Side-chain changes in an antibody Fv against a Pseudomonas winged helix-turn-helix protein

The target was a winged helix-turn-helix domain-containing protein from Pseudomonas.

Target sequence: MNKKKADQTANHNHSPCHSTSAFAQRARILERLREGPADTLSLRCDLSVLMPAPRVLELKQRGFDIETHRISTIDENGTVHHGVALYVLREVAK

Starting Fv, numbered sequentially along each chain: VH: QVQLVQSGAEVKKPGASVKVSCKAFGYTFTSGSIHWVRQAPGQGLEWVGWIDAADGDTNYAQKFQGRVTMTRDTSISTAYMELSRLRSDDTAVYYCARSGRRSGIFDIWGQGTMVTVSS VL: DIQMTQSPSSVSASVGDRVTIACRASESVNWKLNWYQQRPGKAPQLLIYAAFILQSGVPSRFSGSGSGTDFTLTINSLQPEDFATYYCQQYFSYPFTFGGGTKLEIK

Structure prediction before any mutation:
């Protein structure tokens, strides 16, 4: 079982360079954010979204209430990253 | 509304097993995970493990590995935790709690089930 | 396992006071830190997740800050309903662990 990170049990070794359409990337981001906050590093590594910021902007333009917060986070190699975006989806009004 | 409703209190002898149920209402049961957290009388909270409601995958804290089994029945939106070879220090309130599939954020909690283990 | 240490273990305060509760992780949990309130005889309730994000329905007098290993829950202008026990919890790595709790009592 996962010895390091709780959120990576299903996919601990994937290629971050797999490209998909912007539509597919937005769908993956949206589904992920419905389950809780996600930072930019995890969107790149876990969901194969190369450029999360443009995809999130597109979702905001499509009416999704996504907050962007800036945080510091430590990656799997122990490197600290500052100013990393943390995205939070608020429930959309019906 | 969204809620988790647990089975009633249990009194067991050392060496027995207990199975606690947790029924979900008001949301799509398979959209998240159910976690189990216990609290001994007058003590803090201790995570036992989780089960993914969709695929049944589980993760148990090492101290419970081999004694705990978590299952679910999607047809009735119910999760179960079974703890075997009970001992007196298993006496606690056992809570179930919901999270998203990729998070450990427990946003909805059951009311708790008291399990008393005494000779 | 990541040990979560809360301080103080208890605090006495008056309605209207500002209270700060600390939580320290034995190693970095990044931002994956939650705060829960537990009133006597009740299940815990989520107050704050991701270190600083207020759960829906939680009054704005609650706030969280910190990252890495050092985290703080602040309650501004205490109300009678705030006298409870507060727990931090990390979800960075398994097993998920809680702090020992901070009991907030009326004085």
């Amino acid at each position: 079982m996962n010895k390091k990170k709780a959120d990576q049990t299903a996919n601990h070794n994937h290629s971050p360079c797999h490209s998909t359409s912007a539509f597919a990337q937005r769908a993956r981001i949206l589904e992920r954010l419905r389950e809780g906050p996600a930072d930019t590093l995890s969107l790149r590594c876990d969901l194969s979204v190369l450029m999360p910021a443009p995809r999130v902007l597109e979702l905001k333009q499509r009416g999704f209430d996504i907050e962007t917060h800036r945080i510091s986070t430590i990656d799997e190699n122990g490197t600290v990253h500052h100013g990393v975006a943390l995205y939070v989806l608020r429930e959309v009004a019906k | 509304q969204v809620q988790l409703v647990q089975s009633g209190a249990e009194v067991k002898k050392p060496g027995a097993s207990v199975k606690v149920s947790c029924k979900a209402f008001g949301y799509t049961f398979t959209s998240g995970s159910i976690h189990w957290v216990r609290q001994a009388p007058g003590q803090g909270l201790e995570w036992v493990g989780w089960i993914d409601a969709a695929d049944g995958d589980t993760n148990y804290a090492q101290k419970f590995q081999g004694r705990v089994t978590m299952t679910r029945d999607t047809s009735i939106s119910t999760a179960y935790m079974e703890l075997s070879r009970l001992r007196s220090d298993d006496t606690a309130v056992y809570y179930c709690a919901r999270s998203g599939r990729r998070s450990g954020i427990f946003d909805i909690w059951g009311q708790g089930t008291m399990v008393t283990v005494s000779s | 396992d990541i040990q979560m240490t809360q301080s103080p273990s208890s605090v006495s305060a008056s309605v209207g006071d500002r209270v700060t509760i600390a939580c320290r992780a034995s190693e970095s949990v990044n931002w994956k830190l939650n705060w829960y309130q537990q009133r006597p005889g009740k299940a815990p309730q989520l107050l704050i997740y991701a270190a600083f994000i207020l759960q829906s329905g939680v009054p704005s007098r609650f706030s969280g800050s910190g990252s890495g290993t050092d985290f703080t829950l602040t309650i501004n202008s205490l109300q009678p309903e705030d006298f409870a026990t507060y727990y931090c919890q990390q979800y960075f790595s398994y097993p998920f662990t809680f702090g020992g709790g901070t009991k907030l009592e009326i004085k």

All structures and binding effects described here were inferred by computation, and none was observed experimentally.

The first variant, heavy Phe106Leu, left predicted binding essentially unchanged. Neither side chain at this CDR-H3 position made lasting contact with the target, and the starting design remained the incumbent.

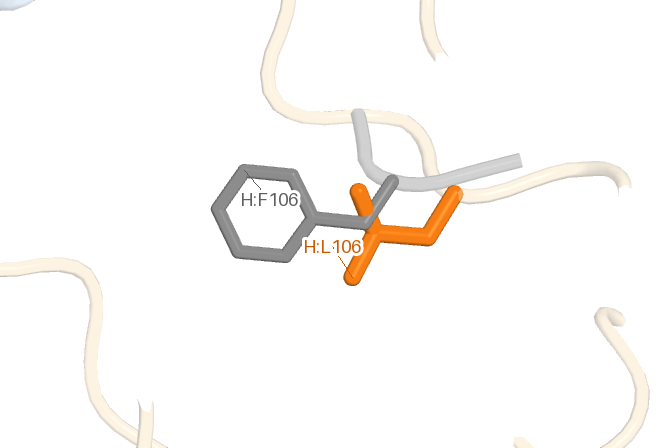
Heavy Phe106Leu, with the old side chain gray and the new one orange; target residues, blue in close-ups, are too distant to appear. Throughout, dashed lines are the polar contacts of just the one model drawn; only those that persist from model to model count as bonds in the text.

Light Asn30Tyr also made little difference to predicted binding and was not kept. In CDR-L1, the asparagine had hydrogen-bonded to target Thr73 and the backbone of Ile74. The tyrosine lay against target Glu35 in a different binding orientation, so the tie did not show that the original bonds were dispensable.

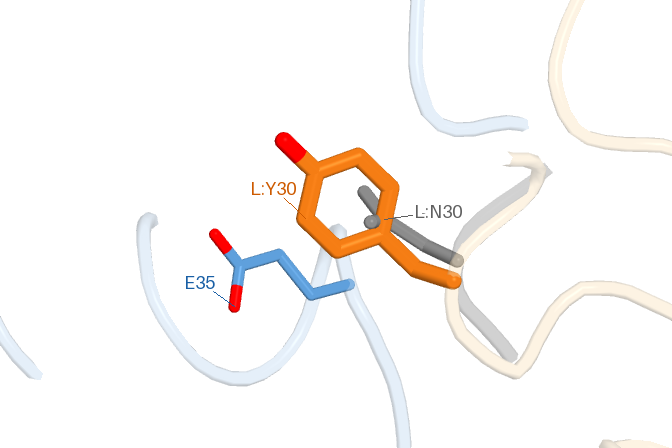
Light Asn30Tyr beside target Glu35, with the old binder overlaid on the new pose.

Heavy Ala54Gly and Ser103Gly, with light Ser28Asn and Trp31Tyr, improved predicted binding and gave a new incumbent. Light Tyr31 kept the tryptophan's hydrogen bond to target Asp39 and its packing against Ile71 and Leu86, but leaned on Asp39 instead of Pro37. A phenol suits such a site, offering a ring to aliphatic side chains and a hydroxyl to a carboxylate. The other positions had little or no target contact, though no mutation could be credited alone.

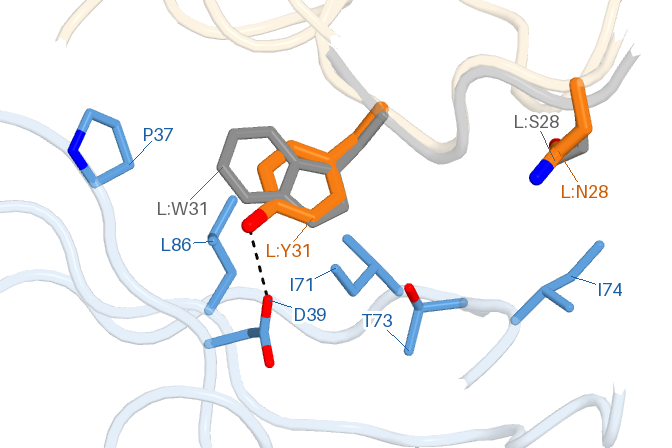
Light Trp31Tyr and Ser28Asn with target Pro37, Asp39, Ile71, Ile74 and Leu86.

Heavy Gly100Arg with light Phe96Tyr was predicted to strengthen binding, and both were carried forward. Where the CDR-H3 glycine had only grazed target Glu35, arginine lay against Arg34 and Glu35 in the target's helix. Heavy Arg101 gained a salt bridge to target Glu31 and packing on Glu35, which also accepted a hydrogen bond from the heavy Arg102 backbone, suggesting a better-seated loop. Light residue 96 touched target Ala6 with either ring.

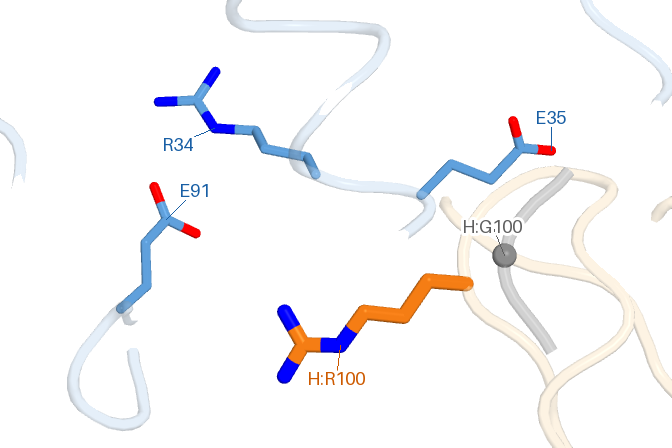
Heavy Gly100Arg with target Arg34, Glu35 and Glu91.

Light Ile53Leu and Phe92Asn together reduced predicted binding. Leucine in CDR-L2 still met target His69 and Val88, but residue 92 in CDR-L3 lost its main-chain hydrogen bond with target Ala6, perhaps because the phenyl ring had helped position the backbone. The newly gained contacts of heavy Arg101 and Arg102 also disappeared.

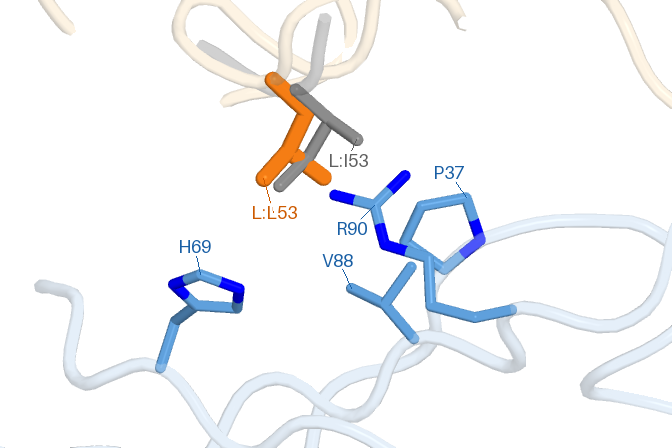
Light Ile53Leu among target Pro37, His69, Val88 and Arg90.

The pairing of heavy Arg100Lys and light Tyr94Ser was expected to hurt binding. Lysine preserved the charge and the contact with target Glu35, but no longer reached Arg34. Serine gave up the tyrosine's packing on target Lys3 and Ala6 and its hydrogen bond to the Ala6 backbone. The Fv shifted, losing hydrogen bonds from CDR-H3 to target Glu35 and from light Tyr49 to target Arg90.

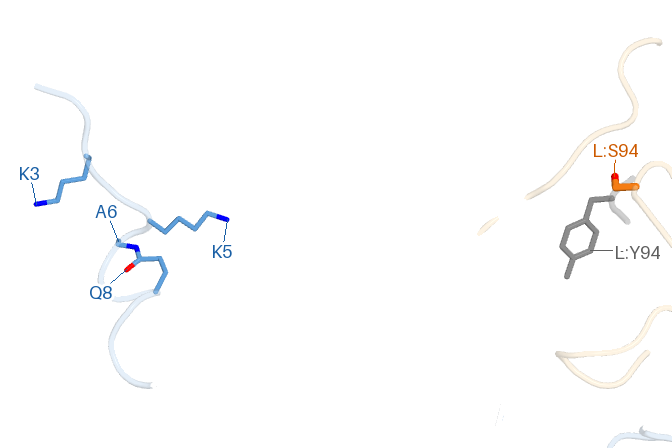
Light Tyr94Ser with target Lys3, Lys5, Ala6 and Gln8.

A variant with heavy Arg102Asn and light Ile53Trp was far less likely to bind, by the model. The arginine had bonded through its backbone to target Glu35, and the isoleucine had rested on target His69 and Val88. No reliable arrangement of the new complex emerged, so lost charge and excess bulk remained only possible causes.

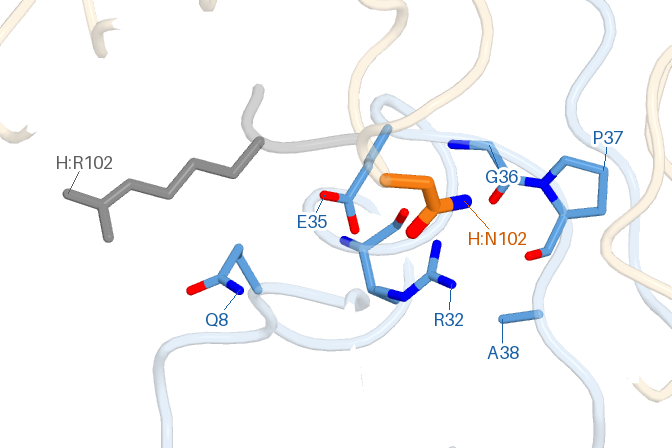
Heavy Arg102Asn, overlaid on the incumbent's pose, near target Arg32, Glu35 and Pro37.

Heavy Gly32Ser with the reversion light Tyr31Trp sharply reduced predicted binding. Heavy residue 32, in CDR-H1, had no stable target contact in either form. Tryptophan regained target Pro37 and kept the bond to Asp39. Although heavy Arg100 gained a hydrogen bond to the target Arg34 backbone, heavy Arg101 and Arg102 lost their holds on target Glu31 and Glu35, which suggested an indirect cost in CDR-H3.

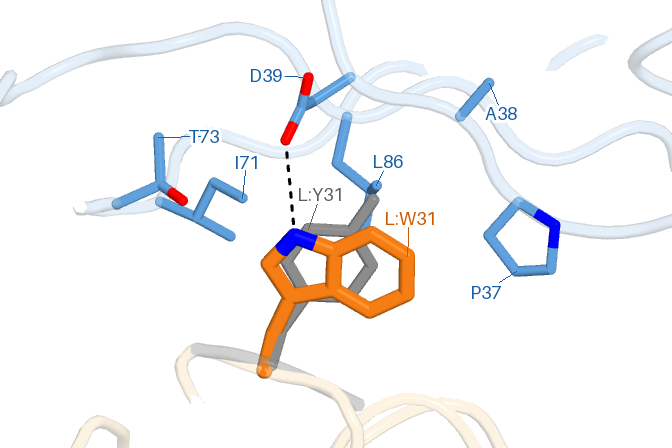
Light Tyr31Trp with target Pro37, Asp39, Ile71 and Leu86.

On its own, light Ile53Leu was predicted to weaken binding. Leucine retained target His69 and Val88 and even added Pro37, yet the heavy Arg101 salt bridge to target Glu31 was lost, as were the backbone bonds from heavy Arg102 and Gly103 to target Glu35. Moving a side-chain branch by one carbon apparently altered how the other chain met the target.

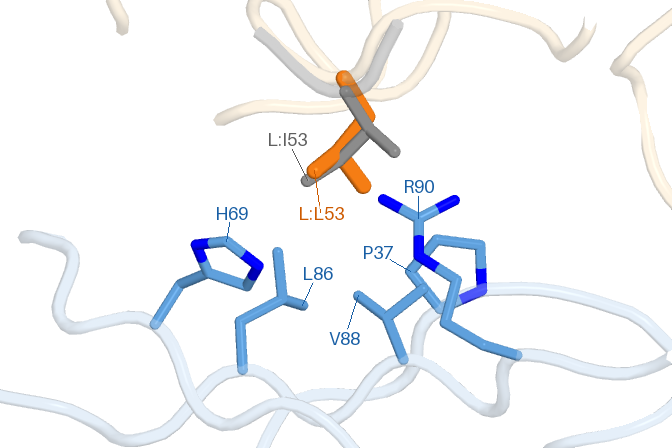
Light Ile53Leu with target Pro37, His69, Leu86, Val88 and Arg90.

Heavy Asp52Tyr was predicted to stabilize the complex, and this variant became the incumbent. Neither residue at this CDR-H2 position engaged the target consistently, and the heavy Gly103 backbone bond to target Glu35 was lost. The contacts did not explain the gain.

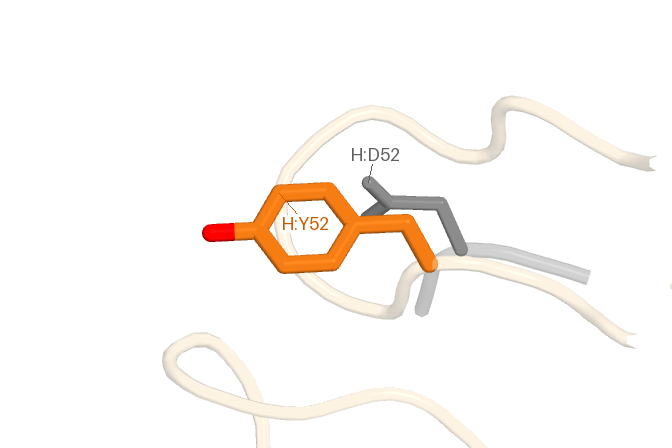
Heavy Asp52Tyr, with no target residue near enough to be drawn.

With light Tyr31Trp and Lys32Gly, predicted binding was greatly reduced. Tryptophan still bonded to target Asp39 and covered Ile71 and Leu86, but glycine abolished the lysine's salt bridge and packing with target Asp7, and the Fv moved. Loss of that charge pair, or a looser CDR-L1, may have added to any cost of the larger ring.

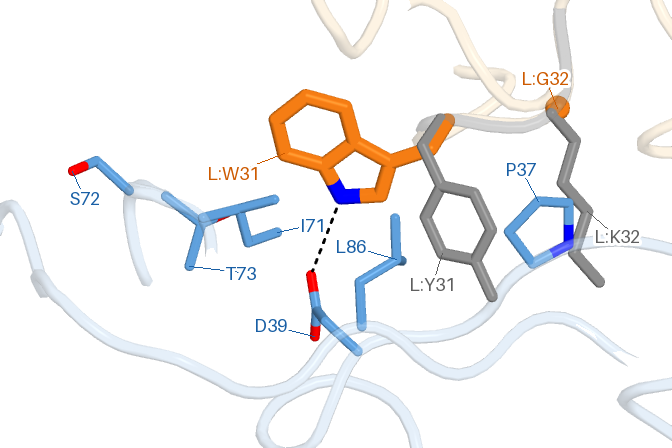
Light Tyr31Trp and Lys32Gly near target Pro37, Asp39, Ile71 and Leu86, with the old binder overlaid on the new pose.

Light Asn28Leu and Asn30Ser were predicted to destabilize the complex. Leucine made fuller contact with target Ile74, as did serine, and light Tyr31 reached target Thr73. Serine kept a hydrogen bond to Thr73 but lacked the asparagine's bond to the Ile74 backbone. The extra packing may not have repaid the loss of an amide able to bridge both residues.

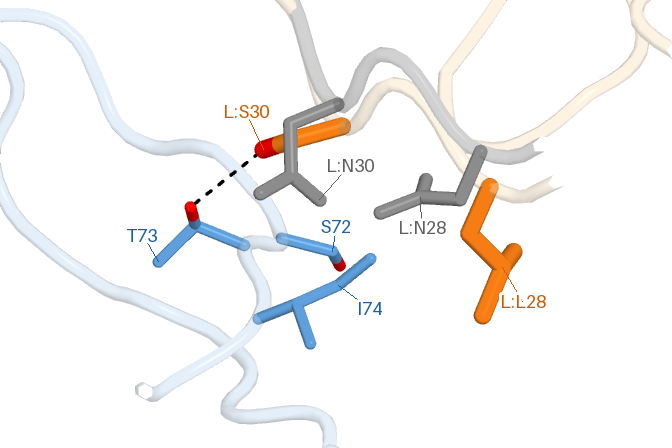
Light Asn30Ser and Asn28Leu beside target Ser72, Thr73 and Ile74.

The double reversion of heavy Gly103Ser and light Tyr31Trp reduced predicted binding. Serine gained packing and a backbone hydrogen bond with target Glu35, while tryptophan again traded packing on target Asp39 for Pro37. Heavy Arg100 came away from target Arg34, and heavy Arg101 stopped packing on target Glu31. These losses may have outweighed both the new contacts and the relief of a close approach between positively charged heavy Arg101 and target Arg34.

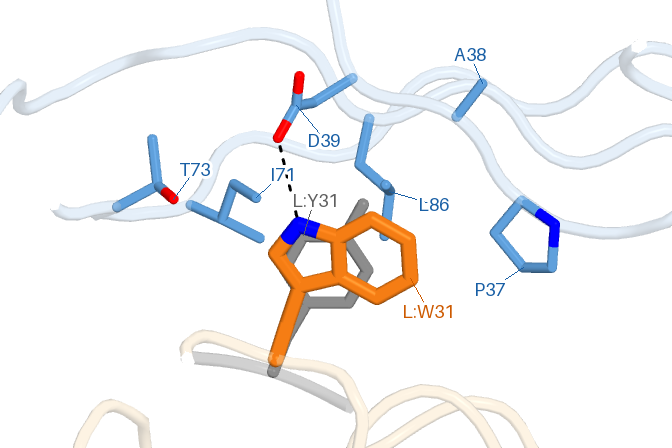
Light Tyr31Trp among target Pro37, Ala38, Asp39, Ile71 and Leu86.

Heavy Arg100Asp with light Ser93Arg was expected to hurt binding severely. Heavy Arg100 had lain along target Arg34 and Glu35, while light Ser93 had touched target Lys4 and Lys5 and bonded to the Lys4 backbone. The variant could not be placed with confidence. Repulsion was a plausible cause, since the old orientation would put a carboxylate near Glu35 and an arginine beside the lysines.

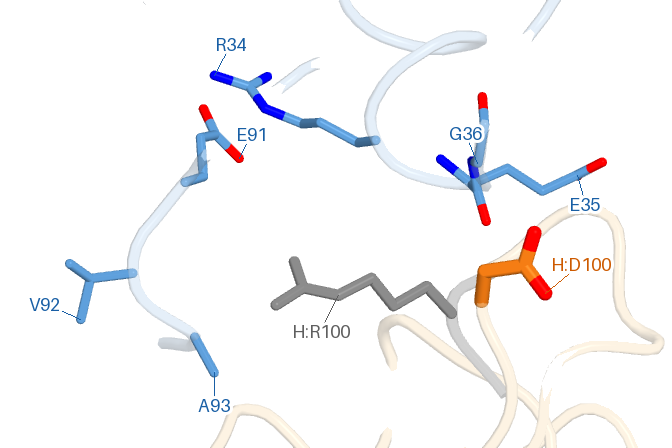
Heavy Arg100Asp, overlaid on the incumbent's pose, near target Arg34, Glu35 and Glu91.

Heavy Gly32Ser and Arg101Gly, combined with light Asn28Ser and Phe92Asn, made the Fv less likely to bind, by the model. Glycine at heavy 101 forfeited the salt bridge to target Glu31 and nearly all the arginine's packing on the helix. Light Asn92 again lacked the main-chain bond to target Ala6, and the binder shifted. Heavy residue 32 and light residue 28 remained peripheral.

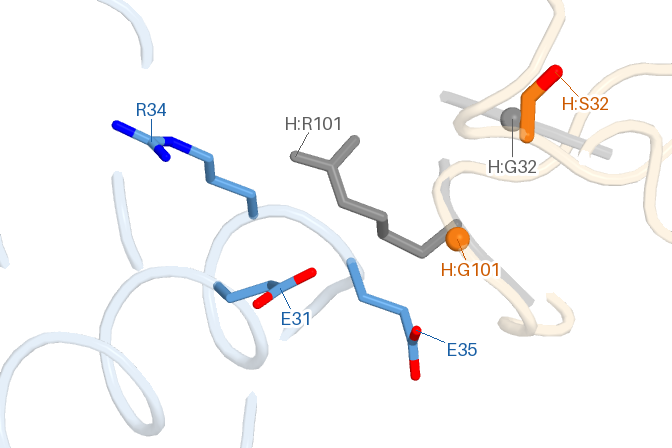
Heavy Arg101Gly and Gly32Ser with target Glu31, Arg34 and Glu35.

Heavy Arg101Tyr and Arg102His, with light Lys32Asn and Ile53Gln, were predicted to weaken binding greatly. The mutations removed the salt-bridge partners of target Glu31 and Asp7, replaced a residue bonded to target Glu35, and put a polar amide where isoleucine had met target His69 and Val88. Without a dependable structure, their contributions could not be traced.

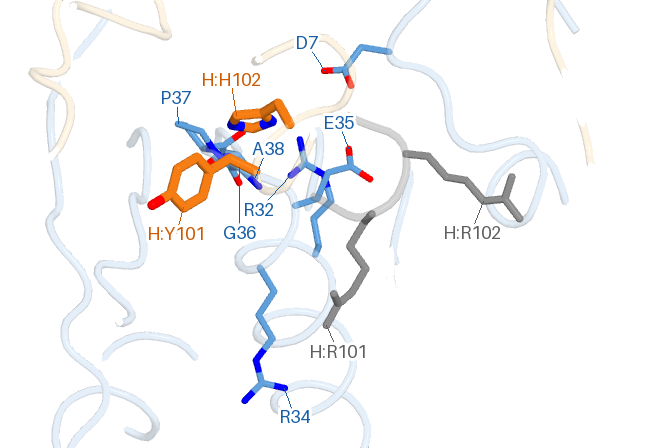
Heavy Arg101Tyr and Arg102His, overlaid on the incumbent's pose, near target Asp7, Arg34 and Glu35.

The best design carried heavy Asp52Tyr, Ala54Gly, Gly100Arg and Ser103Gly, with light Ser28Asn, Trp31Tyr and Phe96Tyr. Its interface was modelled with confidence, and its predicted binding was much improved over the start.

Final sequence: VH: QVQLVQSGAEVKKPGASVKVSCKAFGYTFTSGSIHWVRQAPGQGLEWVGWIYAGDGDTNYAQKFQGRVTMTRDTSISTAYMELSRLRSDDTAVYYCARSRRRGGIFDIWGQGTMVTVSS VL: DIQMTQSPSSVSASVGDRVTIACRASENVNYKLNWYQQRPGKAPQLLIYAAFILQSGVPSRFSGSGSGTDFTLTINSLQPEDFATYYCQQYFSYPYTFGGGTKLEIK

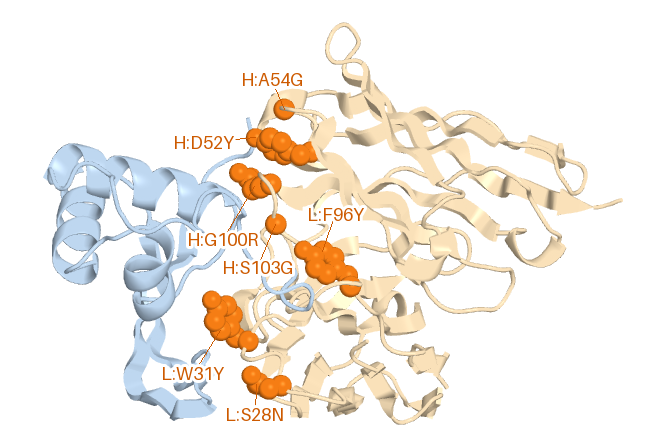
The final complex, with the target pale blue, the binder pale orange and the side chains that differ from the start as orange spheres.

Against this target, the predictions favored an arginine-rich CDR-H3 on the helix bearing Glu31, Arg34 and Glu35, with heavy Arg100 supplying packing, Arg101 a salt bridge and Arg102 a backbone hydrogen bond. They also favored tyrosine at heavy 52, for no evident contact reason.

The light chain carried the rest. The preferred pattern placed light Tyr31 between target Asp39, Ile71 and Leu86, light Phe52 and β-branched Ile53 on the strands around target His69, and light Tyr49 against target Pro37 and Arg90. The amide of light Asn30 bridged target Thr73 and Ile74, and light Lys32 paired with target Asp7. In CDR-L3, aromatic residues at 92, 94 and 96 and a small serine at 93 held target Lys4 to Ala6, partly through backbone bonds.

The predictions disfavored leucine at light 53, even alone. They also disfavored variants that restored light Trp31, shrank light residues 92 or 94, or removed or reversed positive charges facing the target's acidic residues, although those mutations were only tested alongside others. An added local contact was a poor guide when CDR-H3 lost its hold on the helix.